The target was a bacterial dUTP diphosphatase, an enzyme that hydrolyzes dUTP to dUMP and pyrophosphate. Its binding site was a helical surface formed by segments near the two ends of the chain.

Target sequence: MNLTRLFKAQKFLDDGIIEKHSLHGQDLTSNKILALLVEIGGLANETRCFKHWSLKGPSEDNVILEEFVDGVHFFISLAINLGISPESFIVTEDYTKEDINSSFLELYRMVSNLGQIDIKAELHAAFSLFIGIAEIHLGFTWNDIEQGYFRKNAINLKRQEEGY

The starting design was a 77-residue minibinder: MSIERIALRIAEYVEDPETRRIIEEAARGGPEGRERAERELAERNPDDPAFTAVFADVEGDSDDDTRFLALLLVLIS

This is the structural model for those sequences.
């Protein structure tokens, strides 16, 4: 896992958003935490893991991966804002639970409680669980995640420059 | 036009002067300039798996601008 490229690309994208919307000096941490909770919900929604009332299976892998990398965007953006280095954010521990539903519930708990003790360590643990959901429960490789990340950021950057 | 501006902004974040030059030429060279730059950058980064994976996406088909920008974002590092 190499996060240096993701951090540099994310900083470039975040700098562009700050400039375009005149956000210099504003604390965006709470906005990004809320956005991250929304993206986690979007991912769970596409896996359909909690929809016991439905016969539909999960969305296609590319749709699920697209929702996953939207969450990666906010994790990396938060890590940059907190001054976390890419080397110190590398996933080294498996925080996944026995099943994906339990892993999502734990992730919601971790992200909702960011900033109660040690926000940097708390964010790193939450990110590790988020990556574990993709790799262990969903079967994505780091290579899949990295490709999806750069593709999605290129789309977002292009839309941003086109005035959307 | 819009892609040119984005590419020149990305070039400002690139530390390697030769890579920056290639990006700046690509930004101004239109579709043919982009193709030359993509080829030259691939030759300079033959063992980079993220680079190879972005170019190997045969299903990533219809939006050459998106593929080009994804490549440039990888090169910021």
């Amino acid at each position: 896992m190499n996060l240096t490229r993701l951090f540099k690309a994310q900083k470039f994208l975040d700098d562009g958003i700050i400039e375009k919307h005149s956000l210099h000096g504003q604390d965006l941490t709470s906005n990004k935490i809320l956005a991250l909770l929304v993206e986690i919900g979007g991912l769970a929604n596409e896996t359909r893991c909690f929809k016991h009332w439905s016969l539909k299976g999960p969305s296609e892998d590319n749709v699920i991966l697209e929702e996953f990398v939207d969450g990666v965007h906010f994790f990396i953006s938060l890590a940059i804002n907190l001054g976390i280095s890419p080397e110190s954010f590398i996933v080294t521990e498996d925080y996944t639970k026995e099943d994906i539903n339990s892993s999502f519930l734990e992730l919601y708990r971790m992200v909702s409680n960011l900033g109660q003790i040690d926000i940097k360590a708390e964010l790193h643990a939450a990110f590790s669980l988020f990556i574990g959901i993709a790799e262990i429960h969903l079967g994505f490789t780091w290579n899949d995640i990295e490709q999806g990340y750069f593709r999605k950021n290129a789309i977002n950057l292009k839309r941003q420059e086109e005035g959307y | 036009m819009s892609i040119e501006r984005i590419a020149l902004r990305i070039a400002e974040y690139v530390e390697d002067p030769e890579t920056r030059r290639i990006i700046e030429e690509a930004a101004r060279g239109g579709p043919e300039g982009r193709e030359r730059a993509e080829r030259e950058l691939a030759e300079r980064n033959p063992d980079d798996p993220a680079f190879t994976a972005v170019f190997a996406d045969v299903e990533g088909d219809s939006d050459d601008d998106t593929r080009f920008l994804a490549l440039l974002l990888v090169l910021i590092s």

On the target, F12, F150 and A154 offered nonpolar surface, accompanied by charged residues including R5, D15, R151, K158 and E161. The binder met this site with helices 1, 4 and 5 and neighboring loops. All structures and binding outcomes described here were computational estimates, and none was measured. Each design was compared with the parent sequence, meaning the best design up to that point.

Engineered into the starting design, the Y13F swap was predicted to loosen binding greatly. Binder Y13, in helix 1, had rested against target F12 and hydrogen-bonded to target D15. Phenylalanine keeps the ring but lacks the hydroxyl, suggesting that the polar tip mattered, although the variant could not be reliably placed on the target. The swap was discarded.

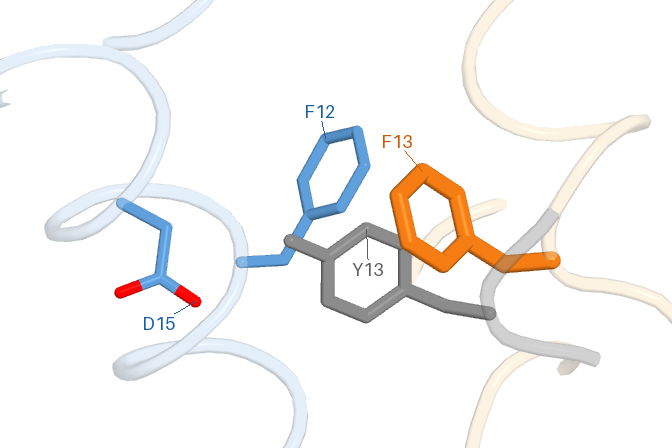
Y13F beside target F12 and D15, with the old side chain in gray, the new one in orange and target residues in blue. These views use one predicted model apiece and draw its polar contacts as dashes; the text counts only contacts that most of the models share.

Provided I6V, A50V, A53S and D57A were present together, the binder's modelled hold tightened greatly. In helix 1, binder V6 kept the isoleucine's contacts with target L157 and E161. In helix 4, binder A50 had only grazed target R5, whereas the larger valine lay against R5, E146 and F150. Binder S53 replaced simple packing on target Q147 with hydrogen bonds to N143 and Q147, whose amides suit a hydroxyl. Binder A57 gave up a salt bridge to target R151 and settled against Q147. Elsewhere, binder V54 and S77 reached target F150, while binder A70 left that ring and the Y13 hydrogen bond disappeared. No single swap could be credited, and all four entered the parent sequence.

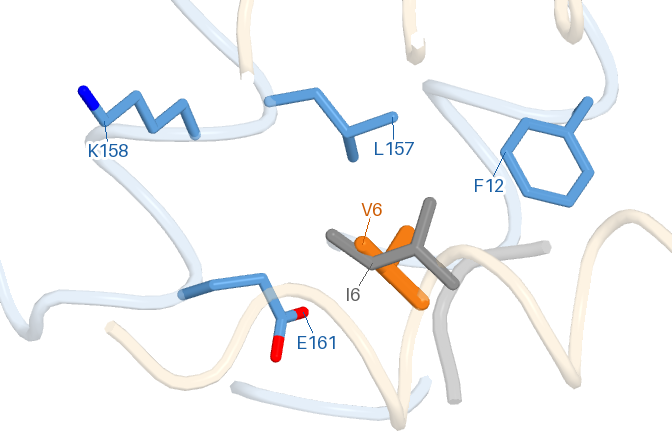
I6V with target F12, L157, K158 and E161.

With Y13I, the binder was expected to bind far less avidly. Binder Y13 still leaned on target F12 in the parent sequence, but the isoleucine variant yielded no dependable model of the complex. A short, branched side chain may have been a poor substitute for the ring, and tyrosine was retained.

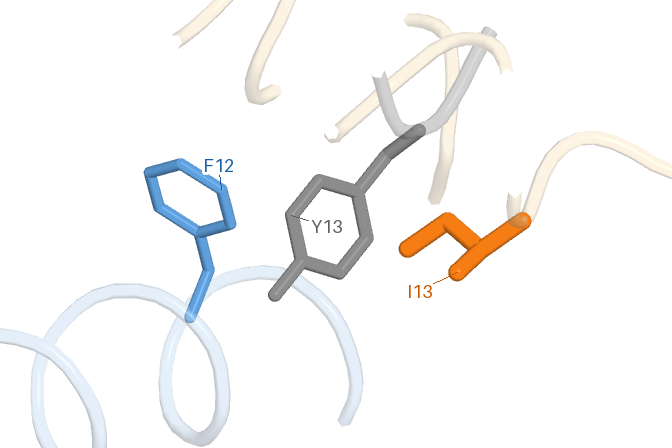
Y13I with target F12.

The computed outcome of S2A was a more stable complex. Near the binder's N terminus, serine had only brushed target E161, whereas alanine packed against it, perhaps using the glutamate's methylene groups. Binder Y13 recovered its hydrogen bond to target D15 and binder I76 met target K8, although binder V74 and S77 lost hydrogen bonds to target R5. The benefit may therefore have been partly indirect. S2A was carried forward.

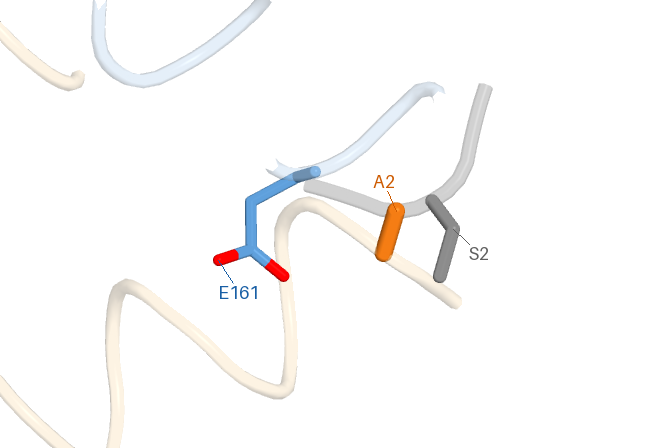
S2A with target E161.

With V58I, the binder was predicted to hold the target much less firmly. Binder V58, in helix 4, had lain against target R151, but isoleucine made no consistent contact. The extra carbon may have fitted poorly at this position, and valine was kept.

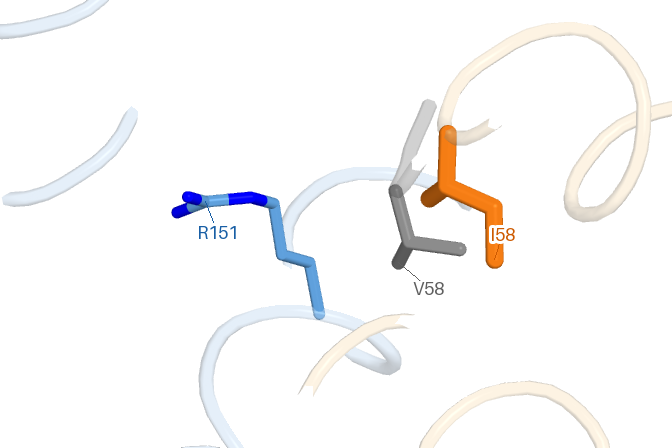
V58I with target R151.

When Y13Q, A57V and D61N were applied, predicted binding weakened sharply. Binder Q13 still touched target F12 but made no hydrogen bond to D15, and binder V57 stayed against target Q147. In the loop after helix 4, neutral N61 lost the salt bridge that aspartate had formed with target R151. Binder S53 also lost its hydrogen bond to target Q147. These polar losses plausibly contributed, though their shares could not be separated. The set was dropped.

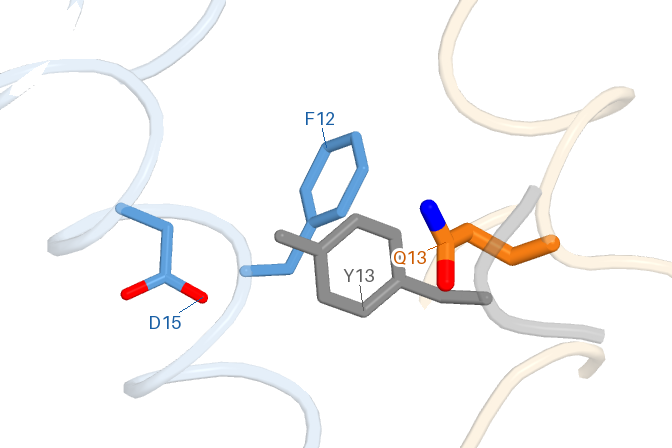
Y13Q with target F12 and D15.

Engineered into the parent sequence, I10V, Y13H, L73W and S77W loosened computed binding greatly. Binder I10, Y13 and L73 had all converged on target F12, with L73 in helix 5 also contacting F150, N153 and A154. The terminal binder S77 had scarcely reached target K8. No reliable arrangement emerged for the variant, so disruption around target F12 was only a possible cause. None of the swaps was kept.

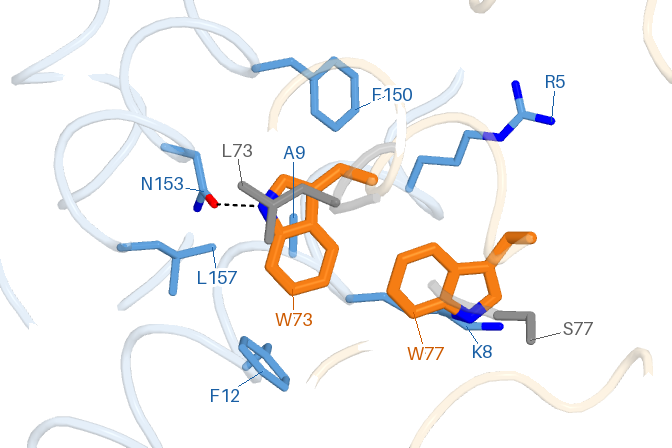
L73W and S77W with target R5, K8, A9, F12, F150, N153 and L157.

Provided P46R was present, the binder's hold was expected to tighten. This binder position, in the loop before helix 4, had no persistent target contact as either proline or arginine, so the contacts did not explain the gain. Replacing proline can change a loop's conformational preferences, but that remained conjecture. P46R joined the parent sequence.

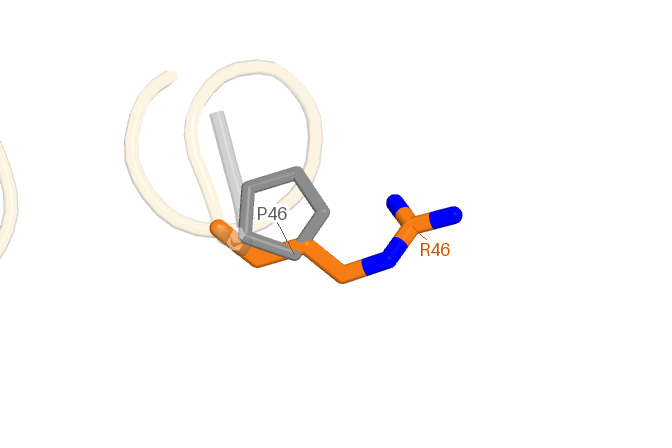
P46R, with no target residue close enough to be drawn.

With M1S, R39A and A56E, the binder was predicted to bind about as before. These positions, at the binder's N terminus and in helices 3 and 4, made no lasting target contact before or after, which probably explained the tolerance. Binder D63 stopped packing against target K158 without evident cost. The parent sequence was left unchanged.

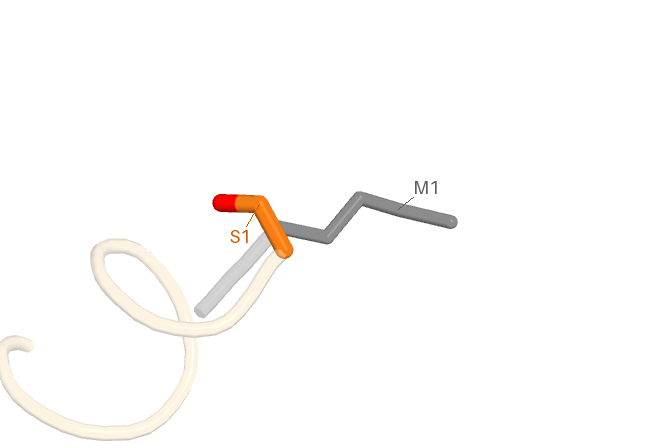
M1S, with no target residue near enough to be shown.

The modelled outcome of R9S, A57M, L69I and L73K was a much less stable complex. Binder R9 had lain against target F12 and paired with E161, while binder A57 had touched target Q147. In helix 5, binder L69 had covered target A154, L157 and K158, alongside L73. The variant's position on the target was uncertain, but a lysine charge facing F12 and F150 was one plausible liability, as was shortening the arginine. The swaps were rejected.

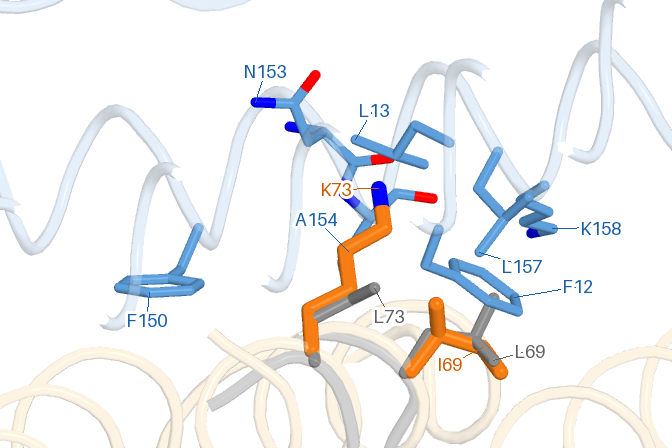
L73K and L69I, with the variant overlaid on the earlier design's pose, beside target F12, L13, F150, N153, A154, L157 and K158.

With R5I, I10V, D48E and V50I, the binder held the target much less firmly in the prediction. Binder position 5 made no stable contact either way, V10 stayed on target F12, and E48 preserved the salt bridge to target R5. Binder I50 added target F150 to the valine's contacts. However, binder R9 exchanged its salt bridge with target E161 for a hydrogen bond to the F12 backbone, and binder Y13 no longer packed against target D15. These modest shifts did not readily explain so large a decline. The design was set aside.

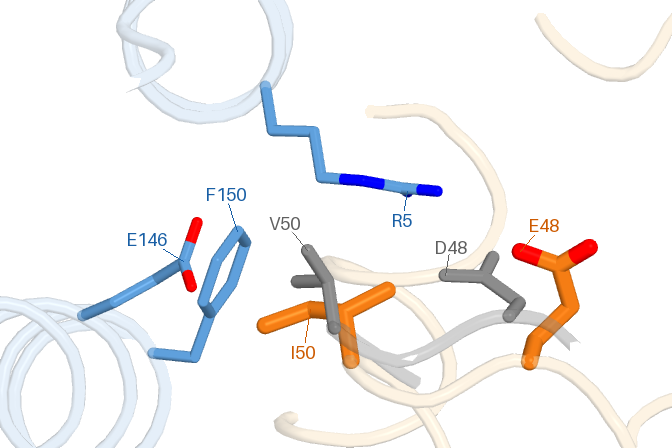
V50I and D48E with target R5, E146 and F150.

When I10W, Y13L and A70W were applied, the expected association weakened greatly. Binder A70, in helix 5, had sat just within reach of target F150, R151 and A154, while binder I10 and Y13 had contacted target F12. The tryptophans may have been too large, and leucine could not hydrogen-bond to target D15, but no trustworthy model of the complex was obtained. The parent sequence stood.

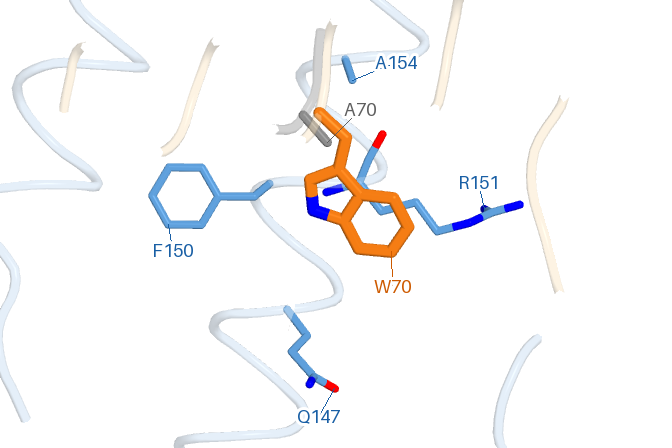
A70W with target Q147, F150, R151 and A154.

Engineered into the parent sequence, which now carried P46R, V58I was predicted to loosen binding. This time binder I58 kept the valine's contact with target R151, while binder D63 lost its packing against target K158. Loss of the R151 contact thus could not explain both results with isoleucine, and a subtler mismatch in shape seemed more likely. Valine was again retained.

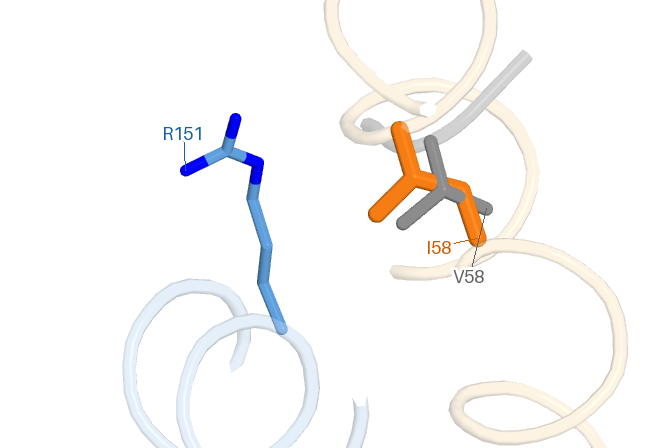
V58I beside target R151.

Provided L73W was present, the modelled hold loosened greatly. Binder W73 kept the leucine's contacts with target F12, F150, N153 and A154 and extended to A9, L13 and L157. Binder R5 also gained a salt bridge to target E161, but binder Y13 lost both its hydrogen bond and its packing with target D15. The bulky indole may have disturbed the neighboring fit, so a wider footprint brought no predicted advantage. Leucine was kept.

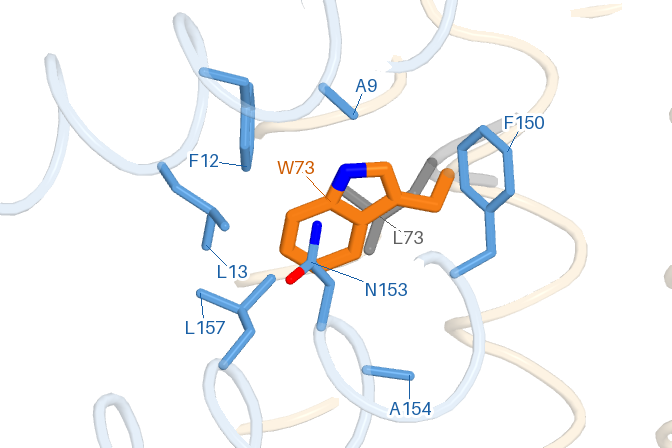
L73W with target A9, F12, L13, F150, N153, A154 and L157.

With A26G, T66I and L72A, the binder was expected to bind more avidly. Binder T66, in helix 5, had touched only target I155, whereas isoleucine spanned A154, I155 and K158. A nonpolar side chain suits these small or aliphatic surfaces, including the lysine's hydrocarbon stem. Binder D65 formed a salt bridge with target K158, and binder R9 traded its pairing with target E161 for a hydrogen bond to the F12 backbone. Binder positions 26 and 72 made no regular target contact before or after. T66I was thus a plausible contributor, though never tested alone, and all three swaps were carried forward.

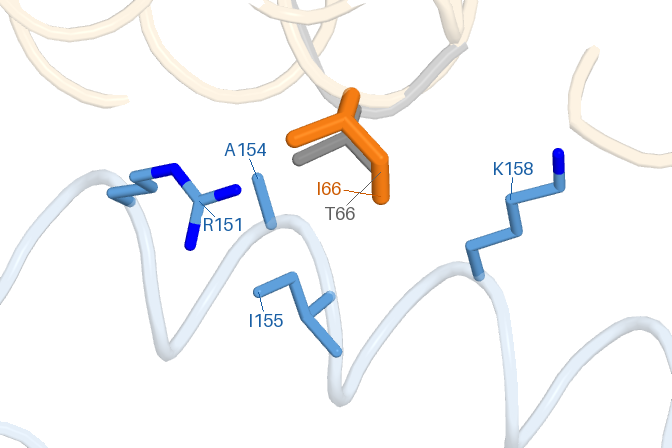
T66I with target R151, A154, I155 and K158.

The predicted outcome of A2E, I10A and F51M was a less stable complex. Binder A2, by now only skimming target E161 and E162, became a glutamate lying against E162, where like charges may have repelled. Binder A10 still met target F12 but offered less nonpolar surface, and position 51 remained marginal to target R5. Binder S53 lost its hydrogen bond to target Q147, and binder L69 left target K158. The set was not adopted.

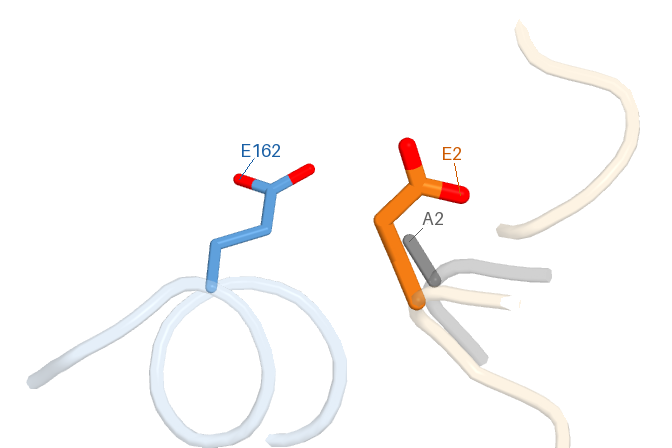
A2E with target E162.

With A2M, R5H, I10K and D61N, the binder was computed to hold the target far less firmly. Binder M2 rested on target E162, and binder K10 kept contact with target F12 while bringing a charge to a previously nonpolar position. Binder H5 lost the arginine's salt bridge to target E161, and binder N61 lost the aspartate's bridge to target R151. Weaker charge pairing probably contributed, and the swaps were discarded.

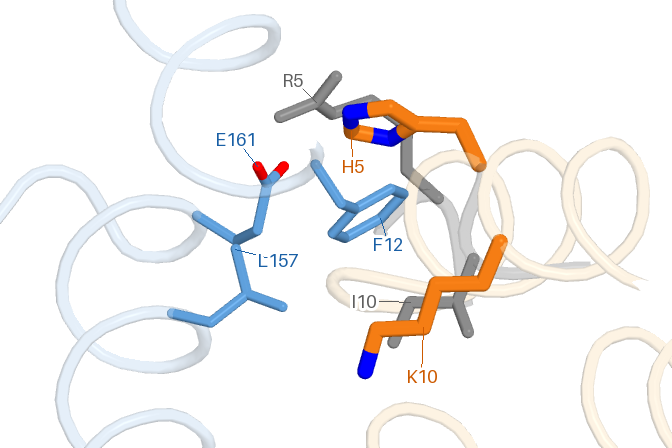
I10K and R5H with target F12, L157 and E161.

When R9L, D61I, D65G and V74I were applied, predicted binding weakened. Binder L9 stayed on target F12 but could not hydrogen-bond to its backbone, and binder I61 merely packed against target R151 where aspartate had paired with it. Binder G65 removed an unfavorable approach to target E162, but also the salt bridge to K158. Binder I74 retained the valine's contacts with target R5 and F150, while binder Y13 lost its hydrogen bond to target D15. Nonpolar contact apparently did not compensate for the polar losses, and the parent sequence was kept.

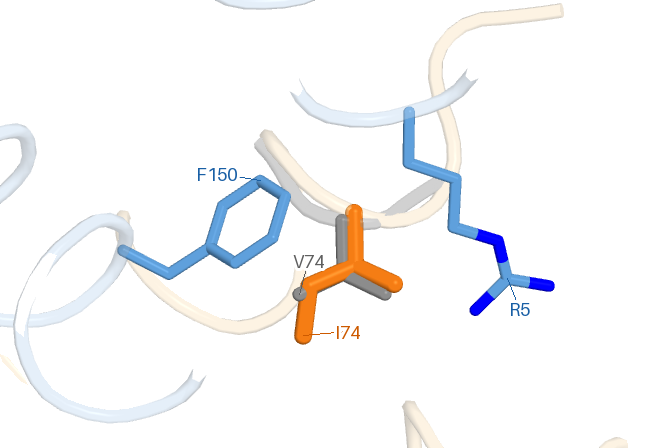
V74I with target R5 and F150.

The best design overall carried S2A, I6V, A26G, P46R, A50V, A53S, D57A, T66I and L72A. It had a confidently modelled interface and was predicted to bind far better than the starting design.

Final sequence: MAIERVALRIAEYVEDPETRRIIEEGARGGPEGRERAERELAERNRDDPVFTSVFAAVEGDSDDDIRFLALALVLIS

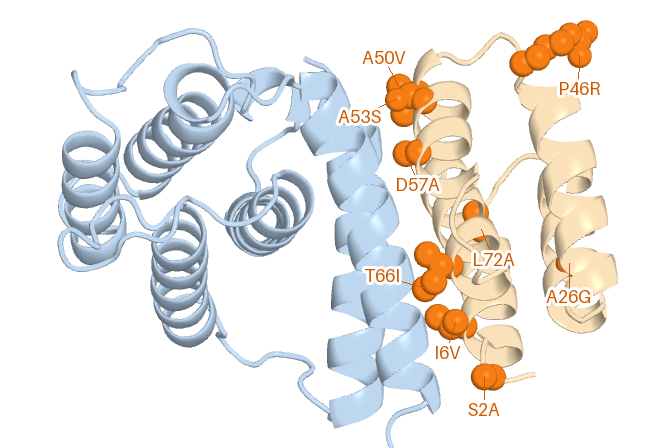
The final complex, with the target in pale blue, the binder in pale orange and side chains differing from the start as orange spheres.

Overall, the predictions favored medium-sized nonpolar side chains over the target's F12, F150 and A154, supplied by binder I10, V54, I66, L69, L73 and V74. They favored tyrosine at binder position 13, with its ring against target F12 and its hydroxyl available to D15. Every design replacing it fared far worse, although one improved design lacked the hydrogen bond. Valine was preferred to isoleucine at binder position 58, and A2 and R46 each helped as single swaps.

Around that core, the favored designs placed binder S53 against target N143 and Q147, binder D48 and D61 against target R5 and R151, and binder D63 and D65 against target K158. Binder R5 paired with target E161, and binder R9 reached the F12 backbone. Support for these polar positions came only from combined swaps and modelled contacts. The predictions argued against tryptophan at binder position 73 and, less directly, against bulk at 70, lysine at 10 or 73, added acid beside target E162, and removing the charge at binder position 61.